The surface that this minibinder covers on RimP, a ribosome maturation factor from Synechococcus, consists mainly of an exposed β-strand edge and the helix beside it. The 65-residue binder pairs its third strand with that edge and lays its own helix against the target's. All structures and outcomes described here come from computation, not measurement.

Target sequence: MTHALIPTIRNHAEAAAGSLALVVSDVAIQAHRQPLAVVVAIRRMDGGDVSIVDCEKLSHRLGVLLDEAELFAAAFTLEVSSPGLSENLVSDRDFRSFRGFPVDLHYQRQGHRSVIRGTLMGRDENVVWLNRRGRITRVARGDVLRVRLTTGEFG

Starting binder sequence: MKMKEKEVEIVLEDGSKVTMLVRRPVGRPPFEYVVRMENPKPLSEKDQKRLLEELEEFFKWIKED

Modelled complex:
Amino acid sequence: MTHALIPTIRNHAEAAAGSLALVVSDVAIQAHRQPLAVVVAIRRMDGGDVSIVDCEKLSHRLGVLLDEAELFAAAFTLEVSSPGLSENLVSDRDFRSFRGFPVDLHYQRQGHRSVIRGTLMGRDENVVWLNRRGRITRVARGDVLRVRLTTGEFG
Amino acid sequence: MKMKEKEVEIVLEDGSKVTMLVRRPVGRPPFEYVVRMENPKPLSEKDQKRLLEELEEFFKWIKED
């Protein structure tokens, strides 16, 4: 969902995150929620794991900025979250760090998009491997659209 | 996959709430963290200290494996 205020909110979030050695991964506005929710996902600039303290510090800093900017006429909720379990696996480090975790592998072949679930075994230059009930499934990396952790839902 | 959660709700001096939530797979990193603030405003010094105390308790719980 694209909201007109997202660029403005992202600017504030990036300023706050920079002062805390954090990087903004995503900004969203969930206008269907009551109250409206501004959702910001972060990662650490140094590539380390985000902590609850990182999330709290950004929440406080960004909350002040959004309050001062008076962007919303009504009350709103600010959520700051770690992008870890809910993000796509992208880097080689991601594929190493999450070996043994259940994933959804989204791929496209002959114009058809498909999803398979399995335990992540790894990725090299040419393939992504999954273990599916004891059998190794290989998917050509060129066909892979994205790989996501399959963790239970969290808001 | 089995998940554990801890959620803490803090009521600030003006009546608004801050919620901190951690979800984690049992026996494995990484952790999933959320901090949710209602009507975010500049925090009083007293409220800032209260939040820091609760974060310290969160850290203790996170390390209990």
């Amino acid at each position: 969902m694209t909201h007109a205020l997202i660029p403005t909110i992202r600017n504030h979030a990036e300023a706050a995150a920079g002062s805390l050695a954090l990087v903004v991964s995503d900004v969203a506005i969930q206008a269907h929620r009551q109250p409206l929710a501004v959702v910001v996902a972060i990662r650490r600039m140094d590539g380390g794991d985000v902590s609850i303290v990182d999330c709290e510090k950004l929440s406080h800093r960004l909350g002040v900025l959004l309050d001062e900017a008076e962007l919303f006429a009504a009350a709103f909720t600010l959520e700051v979250s770690s992008p870890g379990l809910s993000e796509n696996l992208v880097s080689d480090r991601d594929f190493r760090s999450f070996r043994g975790f259940p994933v959804d592998l989204h791929y496209q072949r002959q114009g058809h998009r498909s999803v398979i679930r399995g335990t992540l075994m790894g990725r090299d230059e040419n393939v992504v491997w999954l273990n599916r009930r004891g059998r190794i499934t290989r998917v050509a990396r060129g066909d892979v659209l994205r790989v996501r952790l399959t963790t239970g839902e969290f808001g | 996959m089995k998940m554990k959660e801890k959620e803490v709700e803090i009521v600030l001096e003006d009546g608004s709430k801050v919620t901190m939530l951690v979800r984690r797979p049992v026996g494995r990193p990484p952790f999933e963290y959320v901090v949710r603030m209602e009507n975010p405003k500049p925090l009083s010094e007293k409220d800032q200290k209260r939040l820091l105390e609760e974060l310290e308790e969160f850290f203790k719980w996170i390390k209990e494996d």

In the starting model, binder residues Y33, V35, M37 and N39 form backbone hydrogen bonds with target S82, V80, L78 and F76, respectively. Each design mutates the incumbent, the best binder so far, and is compared with it.

## Design 1: R28F and L55A

The R28F/L55A variant is predicted to bind RimP far more avidly than the starting binder. In the binder's helix, L55 lies against target I52 and E56, whereas alanine meets target V53. Binder M20 now reaches target I52 and E56, and binder L51 also reaches E56, suggesting that the smaller side chain lets its neighbours settle closer. In a binder loop, F28 only grazes target F101, on which the arginine rested. Neither mutation can be credited alone, and both are carried forward.

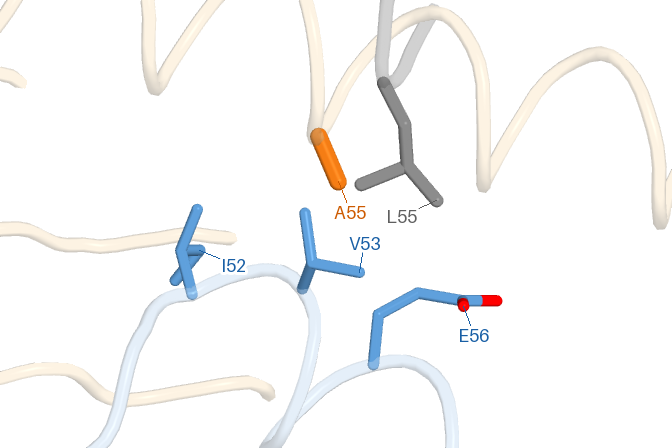
L55A beside target I52, V53 and E56, with the old side chain gray, the new one orange and target residues blue. In every panel, a dashed line is a polar contact in that particular model; some don't hold up in repeat predictions, and the text doesn't count them.

## Design 2: R36G

The R36G form is predicted to grip the target far less tightly, so the incumbent stands. Binder R36, in the pairing strand, lies across target T77 and forms a salt bridge with target E79, although it is near the like charge of target R33. Glycine only brushes target L78 and E79. Removing the whole side chain probably both sacrifices packing and loosens a strand that needs to stay extended.

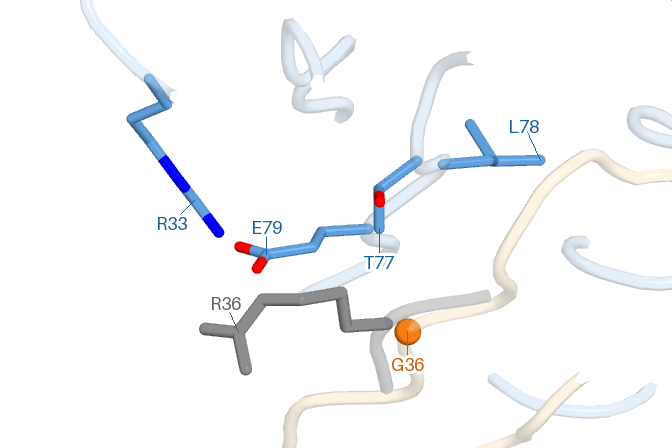
R36G with target R33, T77, L78 and E79.

## Design 3: Y33A

When Y33A is introduced into the incumbent, predicted binding improves. The tyrosine, in the pairing strand, contacts target V50, S51, I52 and S82. Alanine keeps the I52 contact and the backbone hydrogen bonds to S82, while binder F58 loses touch with target I52. Lost contacts do not readily explain a gain, but the strand may seat more easily without the bulky ring. Y33A is retained.

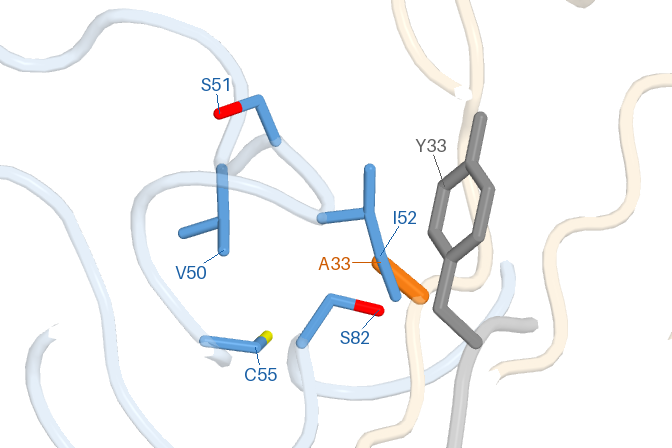
Y33A among target V50, S51, I52, C55 and S82.

## Design 4: F31P and F59Q

Set against the incumbent, the F31P/F59Q variant is modelled as the tighter binder. In the binder's helix, Q59 preserves the phenylalanine's contact with target S51 and adds a hydrogen bond to the backbone of target I52, which an amide can supply and a phenyl ring cannot. In the loop before the pairing strand, P31 gives up a backbone hydrogen bond to target S82 and contact with target L85. Binder E32 takes over at L85, and binder F58 returns to target I52. The new hydrogen bond or a stiffer loop could account for the gain, and both mutations are kept.

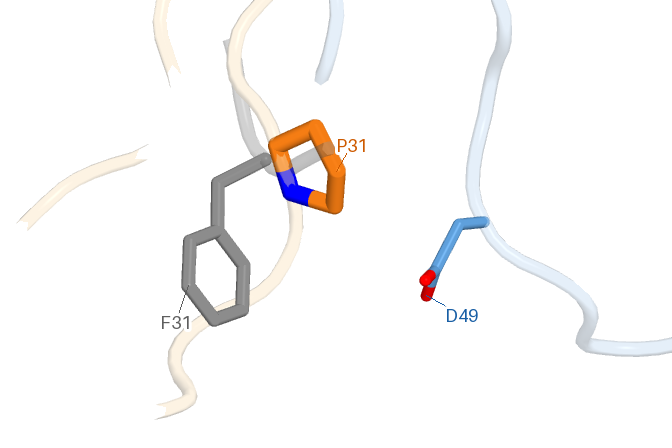
F31P near target D49, with the old binder laid onto the new pose.

## Design 5: K17M and E32D

Given K17M and E32D, the variant is expected to fall far short of the incumbent. Binder position 17, in the second strand, has no steady target contact with either side chain. In the pairing strand, the shorter D32 only skims target L85, where glutamate rested, and binder Q59 loses contact with target S51. Aspartate's poor fit to β-strands may matter, though an effect of K17M cannot be excluded. Neither is kept.

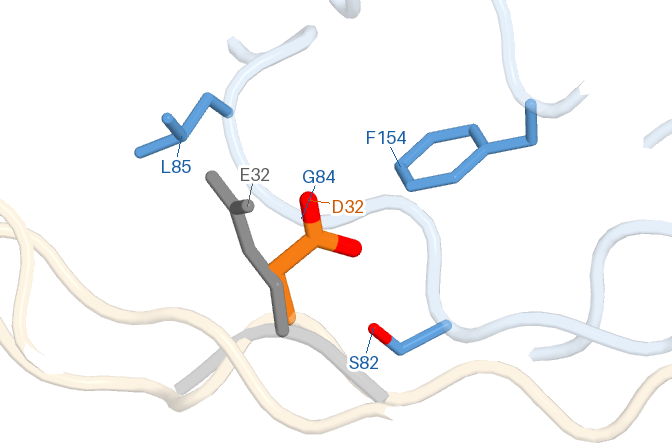
E32D near target S82, G84 and L85, with the old binder laid onto the new pose.

## Design 6: E5V and E32F

The E5V/E32F variant is predicted to bind much less avidly than the incumbent and is set aside. Valine in the binder's first strand cannot maintain the salt bridge from E5 to target R141, while binder F32 still meets target L85. The binder shifts, bringing its P25 onto target F101 and drawing its V22 off target I52. This displacement may underlie the loss, but the two mutations are not separated here.

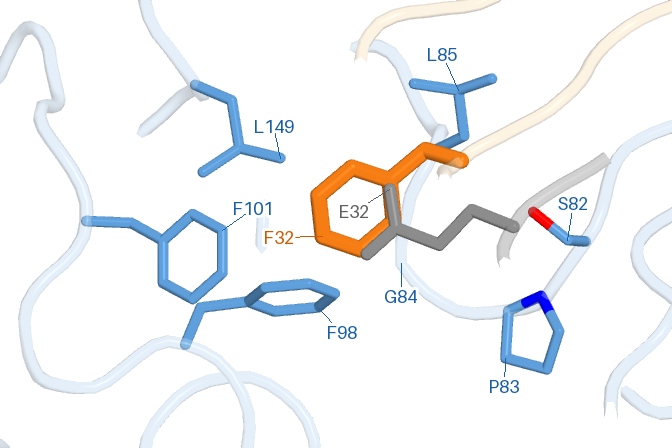
E32F with target S82, L85, F98 and F101.

## Design 7: P42K

The P42K form is predicted to grip RimP about as tightly as the incumbent, which stays. Proline, in the loop leading to the binder's helix, rests on target V64 and D67. Lysine scarcely reaches either and forms no salt bridge with the aspartate, so this peripheral packing appears dispensable.

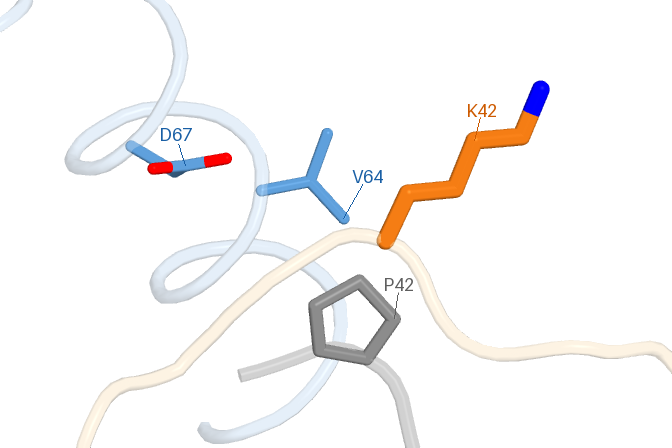
P42K beside target V64 and D67.

## Design 8: E38P

When E38P enters the incumbent, computed binding weakens, and the mutation is dropped. Both glutamate and proline make only glancing contact with target F76 and T77, so contacts do not explain the result. Proline lacks an amide hydrogen and restricts the backbone, which may distort this end of the pairing strand.

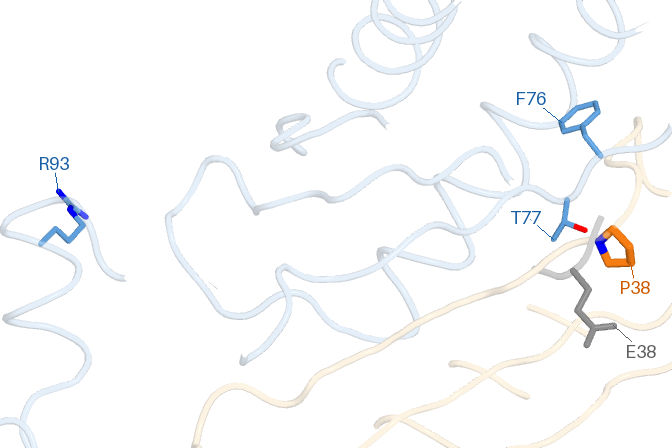
E38P near target F76, T77 and R93.

## Design 9: G27Y and V35A

Between the G27Y/V35A variant and the incumbent, the variant is predicted to bind far more weakly, and it is discarded. It cannot be placed reliably on the target, so its contacts are unknown. In the incumbent, loop residue G27 has no steady target contact, whereas V35 of the pairing strand nestles among target I52, C55, E56 and S59. Losing this branched, strand-favoring side chain is a plausible cause, although tyrosine could also disturb the loop.

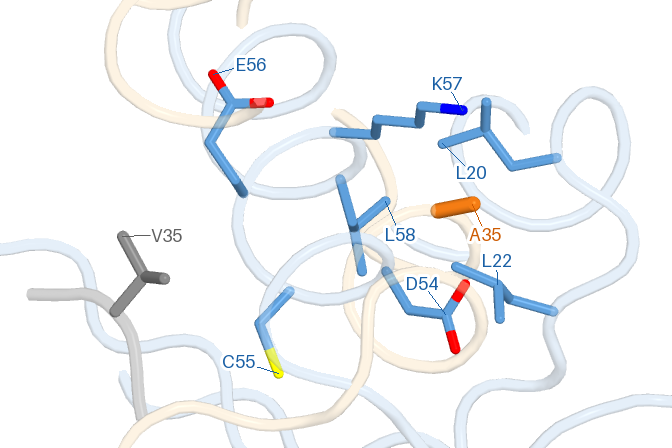
V35A near target C55 and E56, with the variant laid onto the earlier design's pose.

## Design 10: E5D

Given E5D, the variant is expected to fall well below the incumbent in binding, and it is not kept. Aspartate preserves the charge but is one methylene shorter, and the salt bridge to target R141 disappears. As in design 6, the binder shifts, its P25 meeting target F101 and its V22 leaving target I52. The large loss may reflect this repositioning more than the ion pair itself.

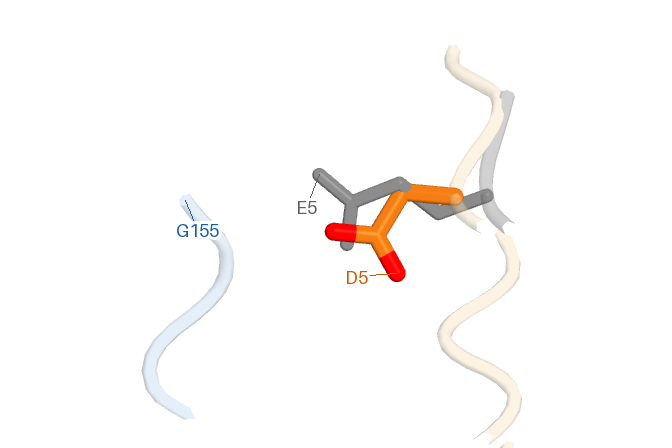
E5D and target G155, with the old binder laid onto the new pose.

## Design 11: F58L

The F58L variant is predicted to bind more avidly than the incumbent, and so replaces it. Phenylalanine in the binder's helix presses on target I52, which leucine hardly touches. No new contact explains the gain, though a smaller hydrophobic residue may ease crowding around I52.

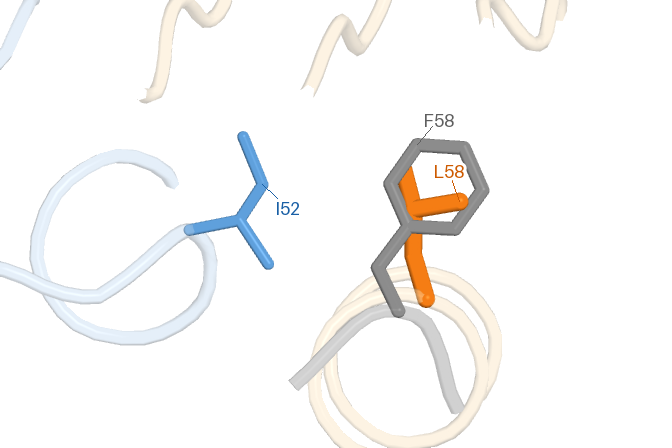
F58L beside target I52.

## Design 12: E5D

The E5D form of the new incumbent is predicted to grip the target about as tightly as its parent. This time aspartate maintains the salt bridge to target R141, and the binder stays in place. The contrast with design 10 suggests that the cost of shortening this side chain depends on how the rest of the binder sits. The incumbent keeps E5.

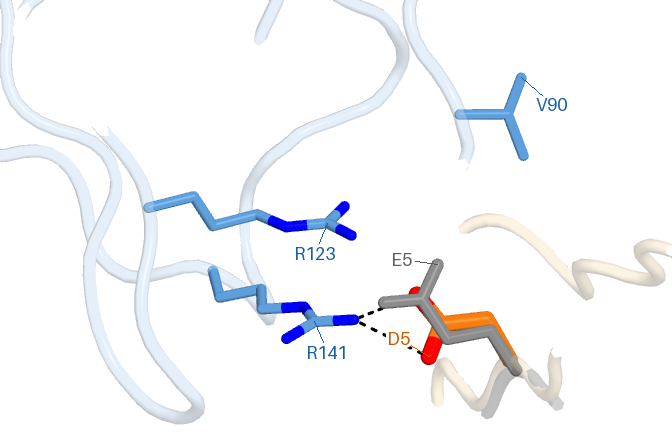
E5D with target V90, R123 and R141.

## Design 13: R36Y and P40G

When R36Y and P40G are introduced together, modelled binding is weakened. Tyrosine keeps the contact with target T77 but forfeits the arginine's salt bridges to target E79 and D94. In the following loop, glycine exchanges proline's packing against target G63, F76 and L78 for a backbone hydrogen bond to F76. The binder moves, gaining contacts at target E56 and K57 and losing those at target V90 and R141. Either mutation could be responsible, and neither is retained.

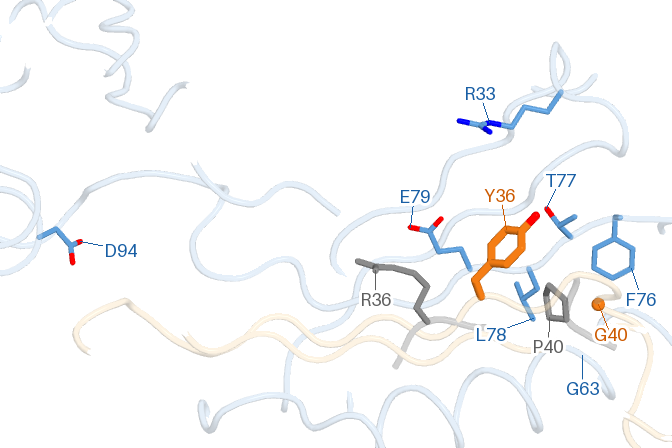
R36Y and P40G with target G63, F76, T77, L78, E79 and D94.

## Design 14: E7G and R36V

Side by side, the E7G/R36V variant and the incumbent are predicted to bind about equally, so the incumbent remains. Glycine in the first strand removes faint contacts with target S91 and D92. Valine lies against target E79 without the arginine's salt bridges, and contacts with target V90 and R141 also lapse. Read alongside R36G, this suggests that a strand-supporting side chain matters more than charge at position 36, unless E7G compensates.

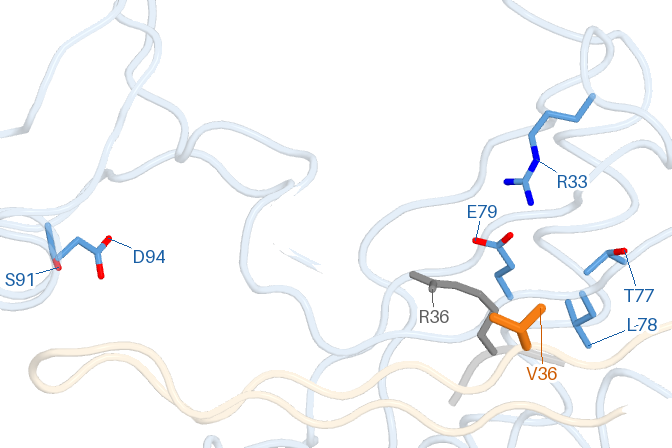
R36V with target R33, T77, E79 and D94.

## Design 15: V26A and E32V

Given V26A and E32V, the variant is expected roughly to equal the incumbent, and it is not adopted. Alanine removes the binder loop's light contacts around target G142 and D143, and V32 lets go of target L85. Binder L21 leaves target V90, and binder R23 loses its hydrogen bonds to the backbone of target V144 and L145. These contacts appear expendable, and valine may suit the strand better than the aspartate of design 5.

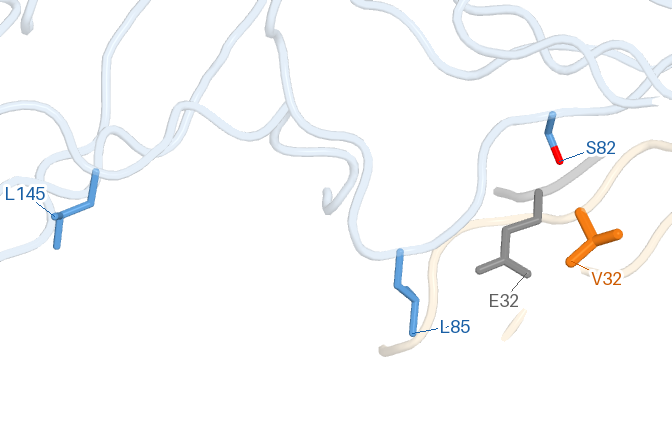
E32V near target S82, L85 and L145.

## Design 16: L21R

The L21R variant is expected to bind about as well as the incumbent, which is unchanged. Leucine in the second strand contacts target V90, whereas arginine merely brushes target I52. Contacts with target R141 and V144 also disappear, again suggesting that this flank contributes little by itself.

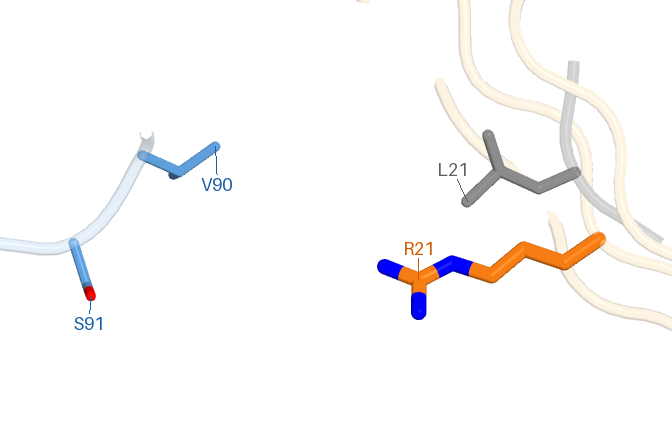
L21R with target V90 and S91.

## The resulting binder

Design 11 is the best overall, with predicted binding far better than that of the start and a confidently modelled interface. It carries R28F, F31P, Y33A, L55A, F58L and F59Q.

Final sequence: MKMKEKEVEIVLEDGSKVTMLVRRPVGFPPPEAVVRMENPKPLSEKDQKRLLEEAEELQKWIKED

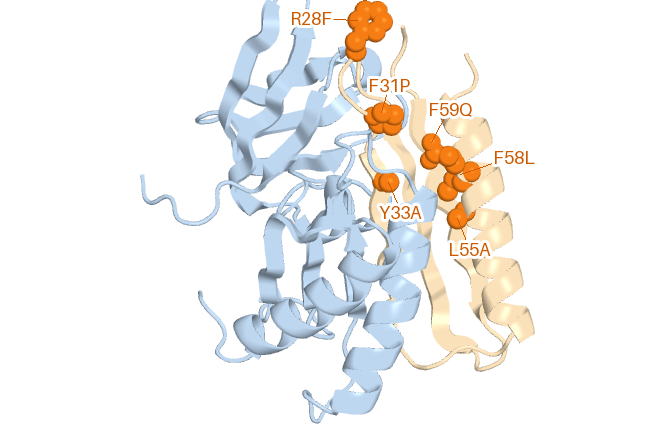
The final complex, with the target pale blue, the binder pale orange and side chains that differ from the start as orange spheres.

## What RimP wants from a binder

The predictions favor a regular binder strand and adjoining loop, spanning positions 33 to 39, whose backbone pairs with the target edge from S82 to F76. The best model has a small residue at 33, valine at 35 against the target helix, and proline at 40 against target F76 and L78, although the last two are changed only alongside other mutations. Positions 32 and 36 appear to accept either their long charged residues or valine.

Around target I52, the predictions favor modest bulk in the binder's helix: leucine at 58 and, on the evidence of paired mutations, alanine at 55 and a hydrogen-bonding glutamine at 59. Outlying contacts, including the salt bridge to target R141, seem negotiable provided the binder keeps its position. The changes to avoid are those that displace the binder or probably undermine its pairing strand: glycine at 36, proline at 38 and, less certainly, aspartate at 32 and alanine at 35.